Fitting a helical minibinder to an acidic protein surface

An acidic protein surface poses a chemical problem: its carboxylates are well solvated, and a binder that covers them must make up for the water they lose. The site studied here, on a SUF system Fe-S cluster assembly protein from Pseudomonadota, mixed such groups with aromatic and basic side chains. All structures and binding effects described here were computed, and however reasonable they seem, none was measured.

Target sequence: MNETLTPYIKKPEGADDKPIESGARPRTPEELRPDIVDALRTVYDPEIPVNIYDLGLIYNFEIDEDYFVDVSMTLTAPGCPVAETFPGIVENAVKSVVGVSDARVELTFDPPWTMDNMSEEAKLELGMI

Starting minibinder, 63 residues: SEEEKEEMLAILKAYKLEVLKFISNLIKEAYRKGESPEVIKFYNNLYKITKEIFKELREEILQ

In silico complex, binder last:
């Protein structure tokens, strides 16, 4: 098992991480979206130390009528060995959001990822600008 | 009745979860085994079609 090249979880400092304490389904999917984004920001690429949301790896996600979340994402390189572990880590992060029934990640390489997908902050952190 | 509709929706949701989880595991295994892109695409399409079927069934219950 390769411990040094796996995606990992790191909670952002200063983020509001108060759990959602509401009971059953008063929340809309729109109310869940910020928490899902926060969960995606806890997942980090093992080669580029930026969370996958700011890295631009998340193309979109959709919350369906049963609160199943489908995430469309890519990797920085096709054929990367993390392709078999990344979906599970992302799915678990999204599933941890209260109100989400289940989560599934679809890997796609169309369109391919490019460095332009990164946020300006991520580009600065990596010394690209 | 509304109670019967709610019970049927809960049963449908439980089946949806199990079927989608099964398909998701097939996709995960396909990646692990190095299956061709065509096989992976087939499973992804099956997942999407399955979700649409459950959506239609849910709408029928709610009518």
């Amino acid at each position: 098992m390769n411990e040094t090249l796996t995606p990992y979880i790191k909670k952002p400092e200063g983020a509001d991480d108060k759990p959602i304490e509401s009971g059953a389904r008063p929340r809309t999917p729109e109310e869940l979206r910020p928490d899902i984004v926060d969960a995606l920001r806890t997942v980090y690429d093992p080669e580029i130390p930026v969370n996958i949301y700011d890295l631009g790896l998340i193309y979109n996600f959709e919350i369906d009528e049963d609160y199943f979340v489908d995430v469309s994402m890519t990797l920085t390189a096709p054929g990367c060995p993390v392709a078999e572990t990344f979906p599970g880590i992302v799915e678990n992060a999204v599933k941890s959001v209260v109100g989400v029934s289940d989560a599934r990640v679809e890997l796609t390489f169309d369109p391919p990822w490019t460095m332009d997908n990164m946020s300006e902050e991520a580009k600065l952190e990596l010394g690209m600008i | 009745s509304e109670e019967e509709k709610e019970e049927m929706l809960a049963i449908l949701k439980a089946y949806k979860l199990e079927v989608l989880k099964f398909i998701s595991n097939l996709i995960k295994e396909a990646y692990r085994k190095g299956e061709s892109p065509e096989v992976i695409k087939f499973y992804n399409n099956l997942y999407k079609i399955t979700k649409e079927i459950f959506k239609e069934l849910r709408e029928e219950i709610l009518q």

From its first helix, the binder placed Lys16, Leu17 and Leu20 against target Phe68. Lysines and an arginine from the two helices met the target's acidic run of Asp64, Glu65 and Asp66, while the second helix also reached target Asp70, Arg104 and Glu106. Each mutant was made from the running best and compared with it.

K13R+N44D was predicted to weaken binding. Binder Lys13 had hydrogen bonded to target Ser101, and binder Asn44 to target Arg104 while resting against Glu106. The mutant could not be placed reliably, so its contacts were unknown. An aspartate beside that glutamate might have been repelled, but either substitution could have been responsible.

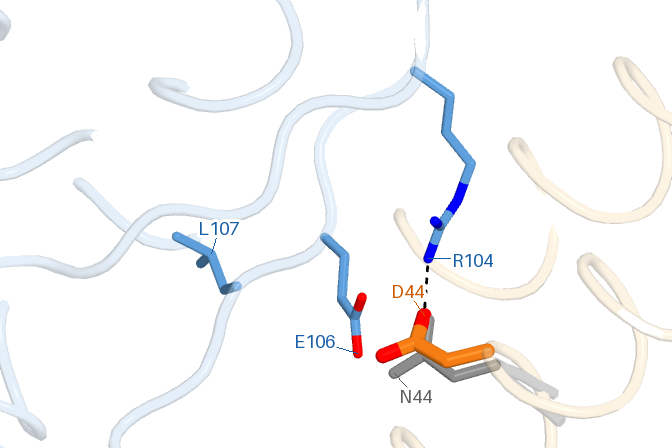
N44D is shown with the old side chain in gray, the new one in orange, and target Arg104, Glu106 and Leu107 in blue. Only one of the repeated predictions is pictured each time, with dashes for its possible hydrogen bonds; the description keeps to bonds found in a majority of the models.

With K16H, predicted binding was much weaker. Binder Lys16 had formed salt bridges with target Asp64, Glu65 and Asp66 while lying against Phe68. No dependable complex emerged for the mutant. Histidine is shorter and mostly uncharged at neutral pH, so it probably could not satisfy this cluster of acids.

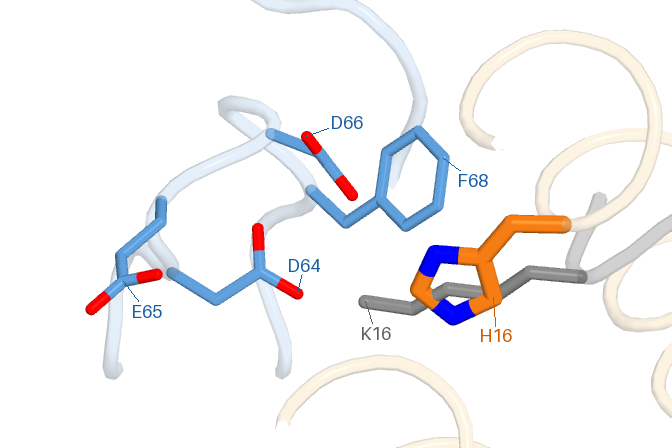
K16H is shown with target Asp64, Glu65, Asp66 and Phe68.

K21R was predicted to strengthen binding and became the running best. Binder Lys21, on the first helix, had made no lasting contact, whereas arginine formed a salt bridge with target Asp102. Its longer reach and broad guanidinium group may have allowed a pairing worth more than the cost of approaching the target's positive Lys95.

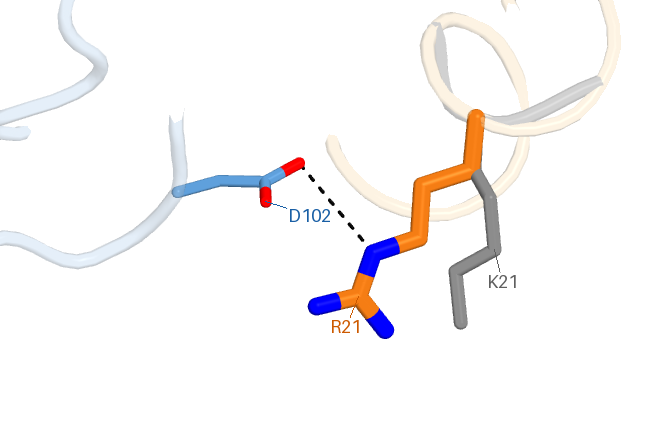
K21R is shown beside target Asp102.

Computed binding went down sharply with L17V+K51N. Valine at binder position 17 still touched target Phe68 but no longer reached Asp102. On the second helix, Lys51 had formed salt bridges with target Asp64 and Asp70, whereas asparagine only grazed Asp64. Shorter side chains and a lost charge plausibly outweighed gains elsewhere, including a hydrogen bond from binder Tyr31 to the backbone of target Leu107.

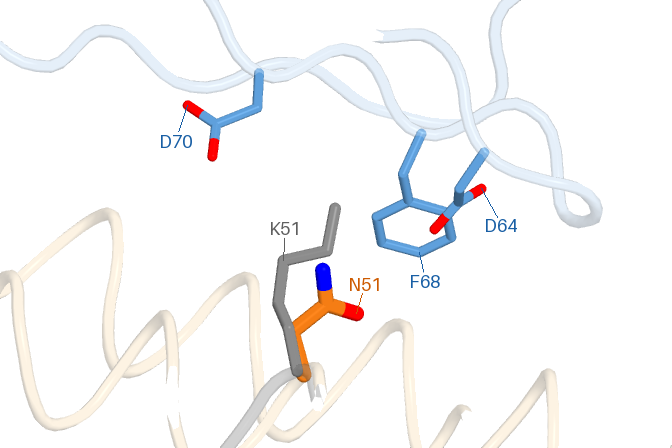
K51N is shown with target Asp64, Phe68 and Asp70.

L17K+S24D was expected to enhance affinity, and both substitutions joined Arg21 in the running best. Binder Lys17 lay against target Phe68 and Asp102 as leucine had; lysine can offer a ring its hydrocarbon stem while bringing positive charge near an acid. Binder Ser24 had only brushed target Glu91 and Arg104, whereas aspartate settled against the arginine, though close to the like charge of Glu91. Either substitution, or both, could have supplied the gain.

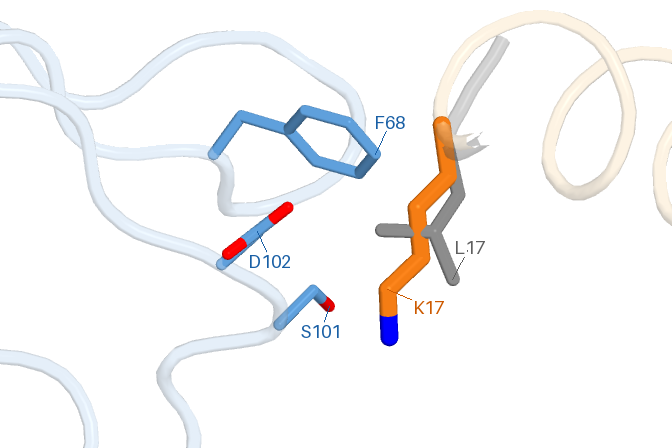
L17K is shown with target Phe68, Ser101 and Asp102.

The R21F+R58Q mutant was far less likely to bind, by the model. Binder Arg21 had paired with target Asp102 and hydrogen bonded to the backbone of Ala103, but phenylalanine found no stable partner. On the second helix, Gln58 replaced arginine's salt bridge to target Asp66 with a hydrogen bond and gave up the packing against Glu65. Removing positive charges that faced acids was the likely cost.

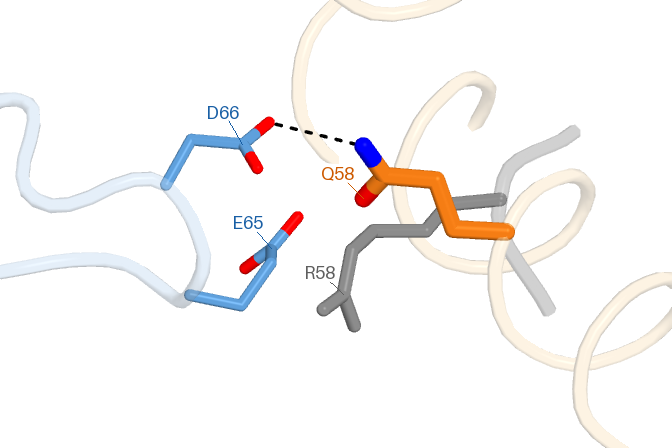
R58Q is shown with target Glu65 and Asp66.

Predicted binding was weaker for K17I+Y31L. Isoleucine at binder position 17 kept the contacts with target Phe68 and Asp102 but carried no charge. Farther along the first helix, Tyr31 had rested on target Leu107, while leucine made no persistent contact. Binder Lys13 also lost its hold on target Phe68 and the Asp66 backbone, leaving several possible causes.

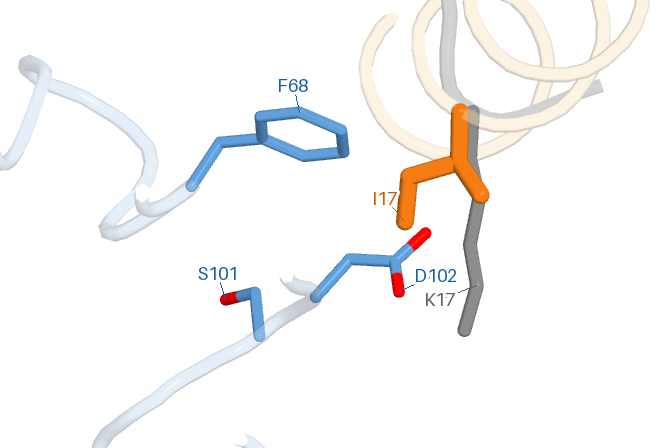
K17I is shown with target Phe68, Ser101 and Asp102.

L20R+K55H was expected to reduce affinity greatly. Binder position 20 exchanged its packing against target Phe68 for a salt bridge with Asp102, and position 55 exchanged packing against target Glu65 for a hydrogen bond to it. Meanwhile, binder Lys16 and Lys28 lost their salt bridges to target Glu65 and Glu91, respectively. The new polar contacts apparently did not repay what was lost around them.

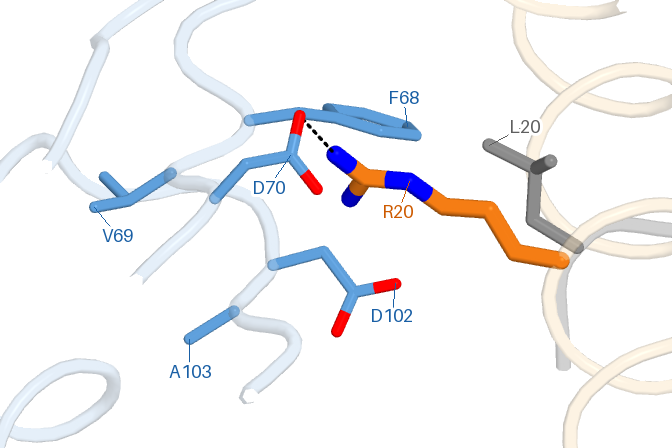
L20R is shown with target Phe68, Val69, Asp70, Asp102 and Ala103.

For K13N+K17R, computed binding went down steeply. Binder Lys13 had touched target Phe68 and hydrogen bonded to Ser101 and the Asp66 backbone; asparagine merely leaned on Asp66. Binder Arg17 kept lysine's packing and added a salt bridge to target Asp102, but neighboring Lys16 lost its bridge to target Glu65. Again, a new ion pair was no guarantee of a better interface.

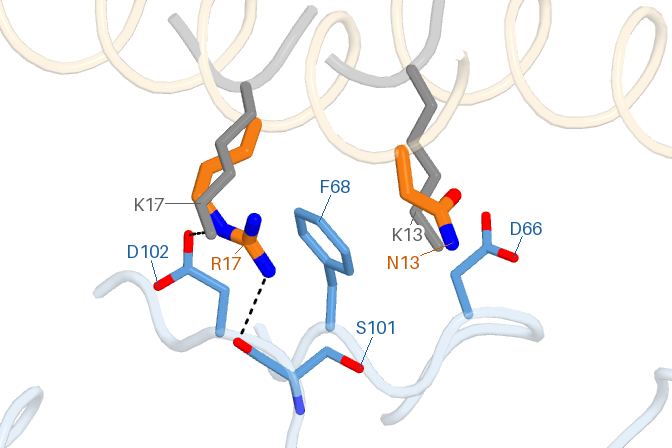
K13N+K17R is shown with target Asp66, Phe68, Ser101 and Asp102.

K13L+L57M was predicted to weaken binding. Leucine at binder position 13 preserved the packing against target Asp66 and Phe68 but could not make lysine's hydrogen bonds. Position 57, on the second helix, had no regular target partner as either leucine or methionine. The cause could have been the missing bonds, leucine's shape, or an effect of methionine within the binder.

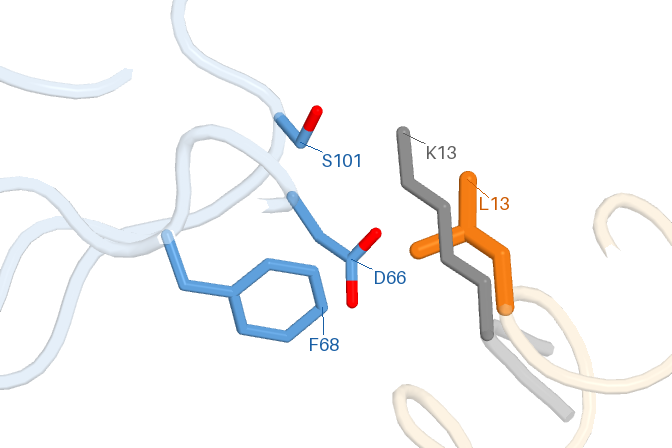
K13L is shown with target Asp66, Phe68 and Ser101.

E7I left predicted binding essentially unchanged and was not kept. Neither glutamate nor isoleucine at this early position in the binder's first helix engaged the target, which probably explained why so large a chemical change mattered so little.

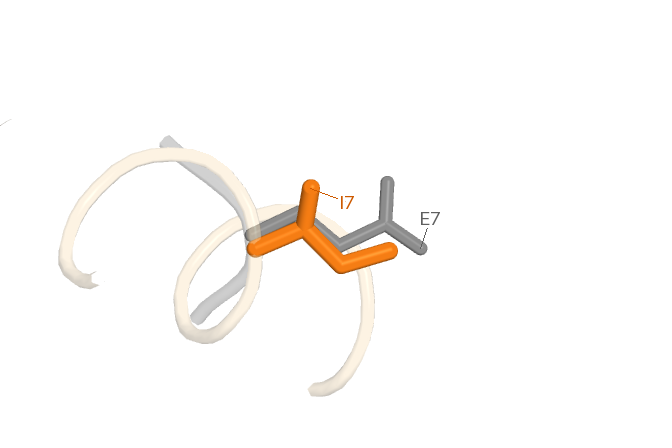
E7I is shown with no target residue near enough to draw.

K55P made the design much less likely to bind, by the model. Binder Lys55 had lain against target Glu65, which proline scarcely reached, and binder Arg32 lost its contact with target Glu84. Proline lacks the backbone amide hydrogen that a helix needs, so it may also have distorted the segment carrying binder Lys51 and Arg58.

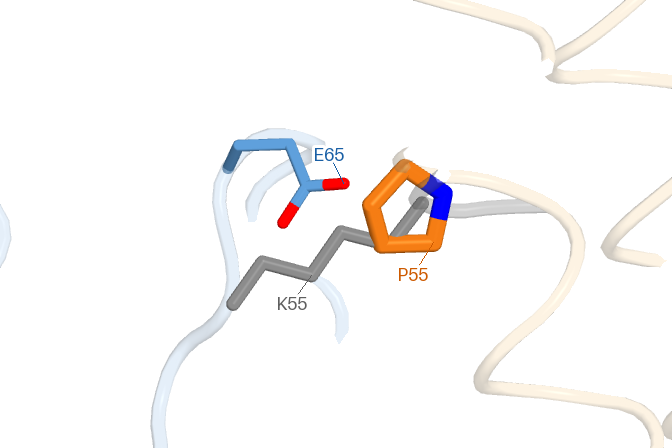
K55P is shown beside target Glu65.

Computed binding stayed about level with Y31I, and the running best kept its tyrosine. Isoleucine gave up the contact between binder position 31 and target Leu107, and binder Arg32 parted from target Glu84. Both contacts therefore seemed dispensable. This hinted that position 17 had mattered more in K17I+Y31L, although leucine and isoleucine need not behave alike.

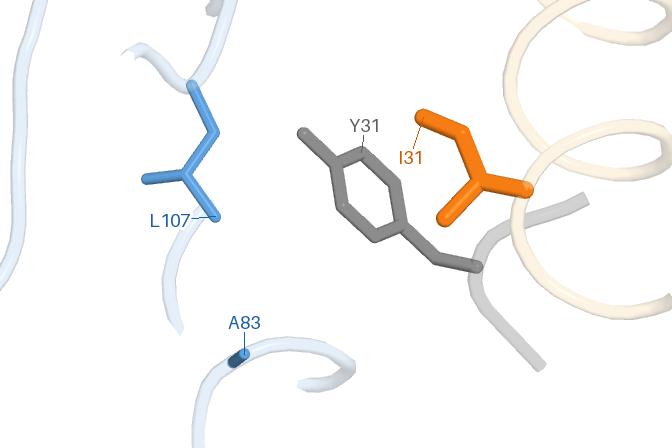
Y31I is shown with target Ala83 and Leu107.

R58K was expected to reduce affinity. Lysine at binder position 58 retained the salt bridge to target Asp66 and the packing against Glu65, and even added a hydrogen bond to the Glu65 backbone. Binder Arg32 left target Glu84, but that had also happened without penalty in Y31I. The contacts did not explain the preference for arginine.

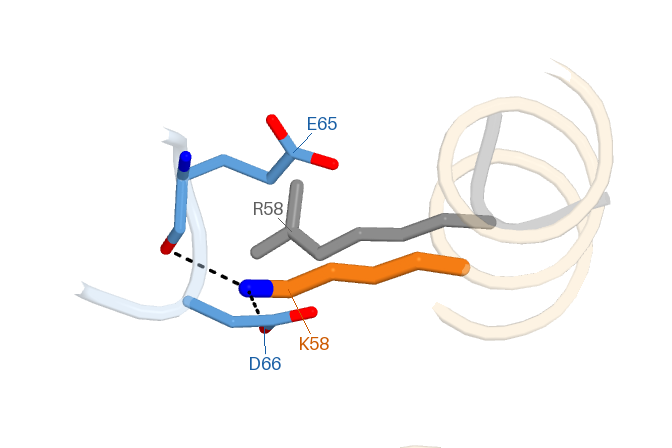
R58K is shown with target Glu65 and Asp66.

Predicted binding was far weaker with L20W+R58Y. Binder Leu20 had sat against target Phe68, and binder Arg58 had paired with target Asp66. The mutant's position on the target was too uncertain to assign new contacts. Tryptophan may have been too bulky, and tyrosine could not supply arginine's charge, but their shares of the loss were unknown.

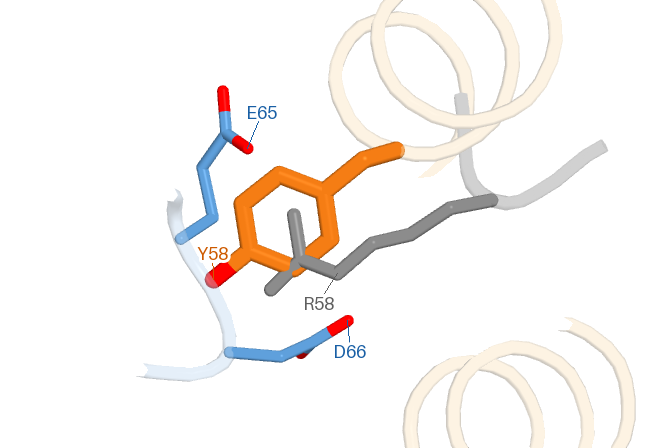
R58Y is shown with target Glu65 and Asp66.

With L20E+I27Y, computed binding went down. Binder Ile27 had only skimmed target Arg104, whereas tyrosine packed against it and hydrogen bonded to the backbone of target Leu107. Glutamate at binder position 20, however, abandoned target Phe68 and brought negative charge near Asp64. That exchange, along with contacts lost by binder Lys13 and Lys51, plausibly outweighed anything the tyrosine offered.

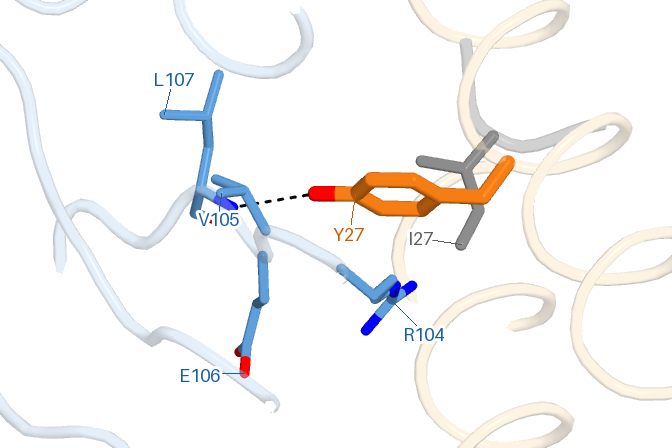
I27Y is shown with target Arg104, Val105, Glu106 and Leu107.

K13I+I27A was predicted to strengthen binding and became the running best. Binder Ile13 packed against target Asp66 and Phe68 without lysine's hydrogen bonds, and Ala27, like the isoleucine before it, hardly met target Arg104. Binder Tyr31 left target Leu107, but binder Lys28 gained packing against target Pro87 and a hydrogen bond to the Val105 backbone, despite nearing the positive Arg104. Since Leu13 had touched the same residues as Ile13 in a mutant that fared worse, the smaller Ala27 may have helped by letting its neighbor settle in. Neither substitution was tested alone.

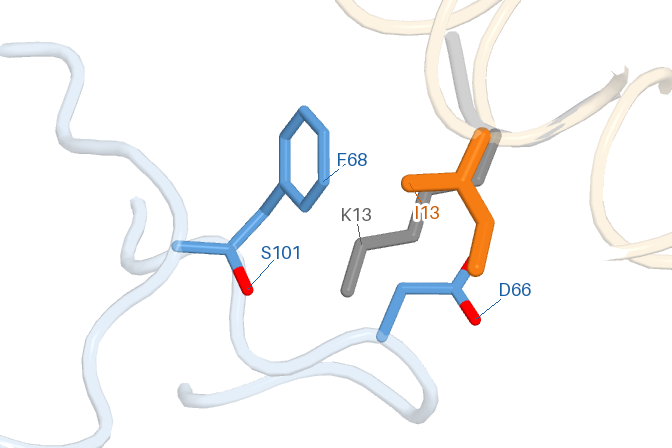
K13I is shown with target Asp66, Phe68 and Ser101.

That mutant was the best design overall, carrying K13I+L17K+K21R+S24D+I27A. Its predicted binding was much stronger than that of the starting design, and its interface was modelled with confidence.

Final sequence: SEEEKEEMLAILIAYKKEVLRFIDNLAKEAYRKGESPEVIKFYNNLYKITKEIFKELREEILQ

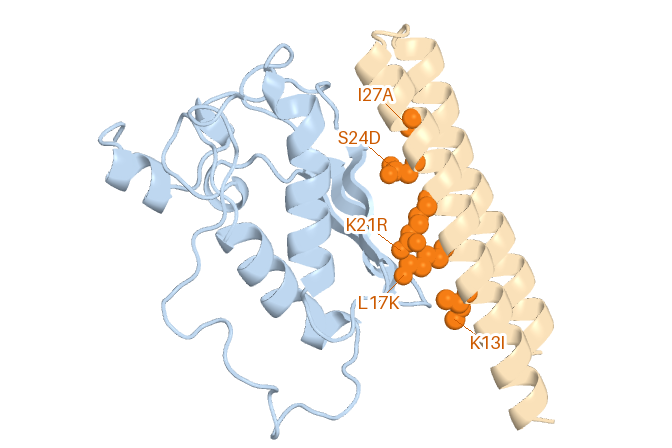
The whole final complex is shown with the target in pale blue, the binder in pale orange, and the side chains that differ from the start as orange spheres.

Taken together, the predictions favored long, positive side chains facing the target's acids. The clearest cases came from single substitutions in the binder: lysine over histidine at 16, facing target Asp64, Glu65 and Asp66, and arginine over lysine at both 21 and 58, facing target Asp102 and Asp66, respectively. Binder Lys51, between target Asp64 and Asp70, fitted the pattern, though it was changed only in a pair.

Around target Phe68, the predictions favored aliphatic packing from binder Ile13, Leu20 and the stems of Lys16 and Lys17. Near target Arg104, they favored a design with Asp24, which formed a salt bridge to it in the final complex, and a small Ala27. Apart from Lys16, these preferences rested on paired substitutions. Binder Asn44, Tyr47 and Lys48 supplied further polar contacts along the target's strands, while positions 7 and 31 tolerated isoleucine.

The predictions argued against proline within the second helix, against short or neutral replacements for the basic residues that formed salt bridges, and, less directly, against charged or bulky residues at binder position 20. Added positive charge was not favored everywhere, and it fared best where the existing packing and ion pairs survived.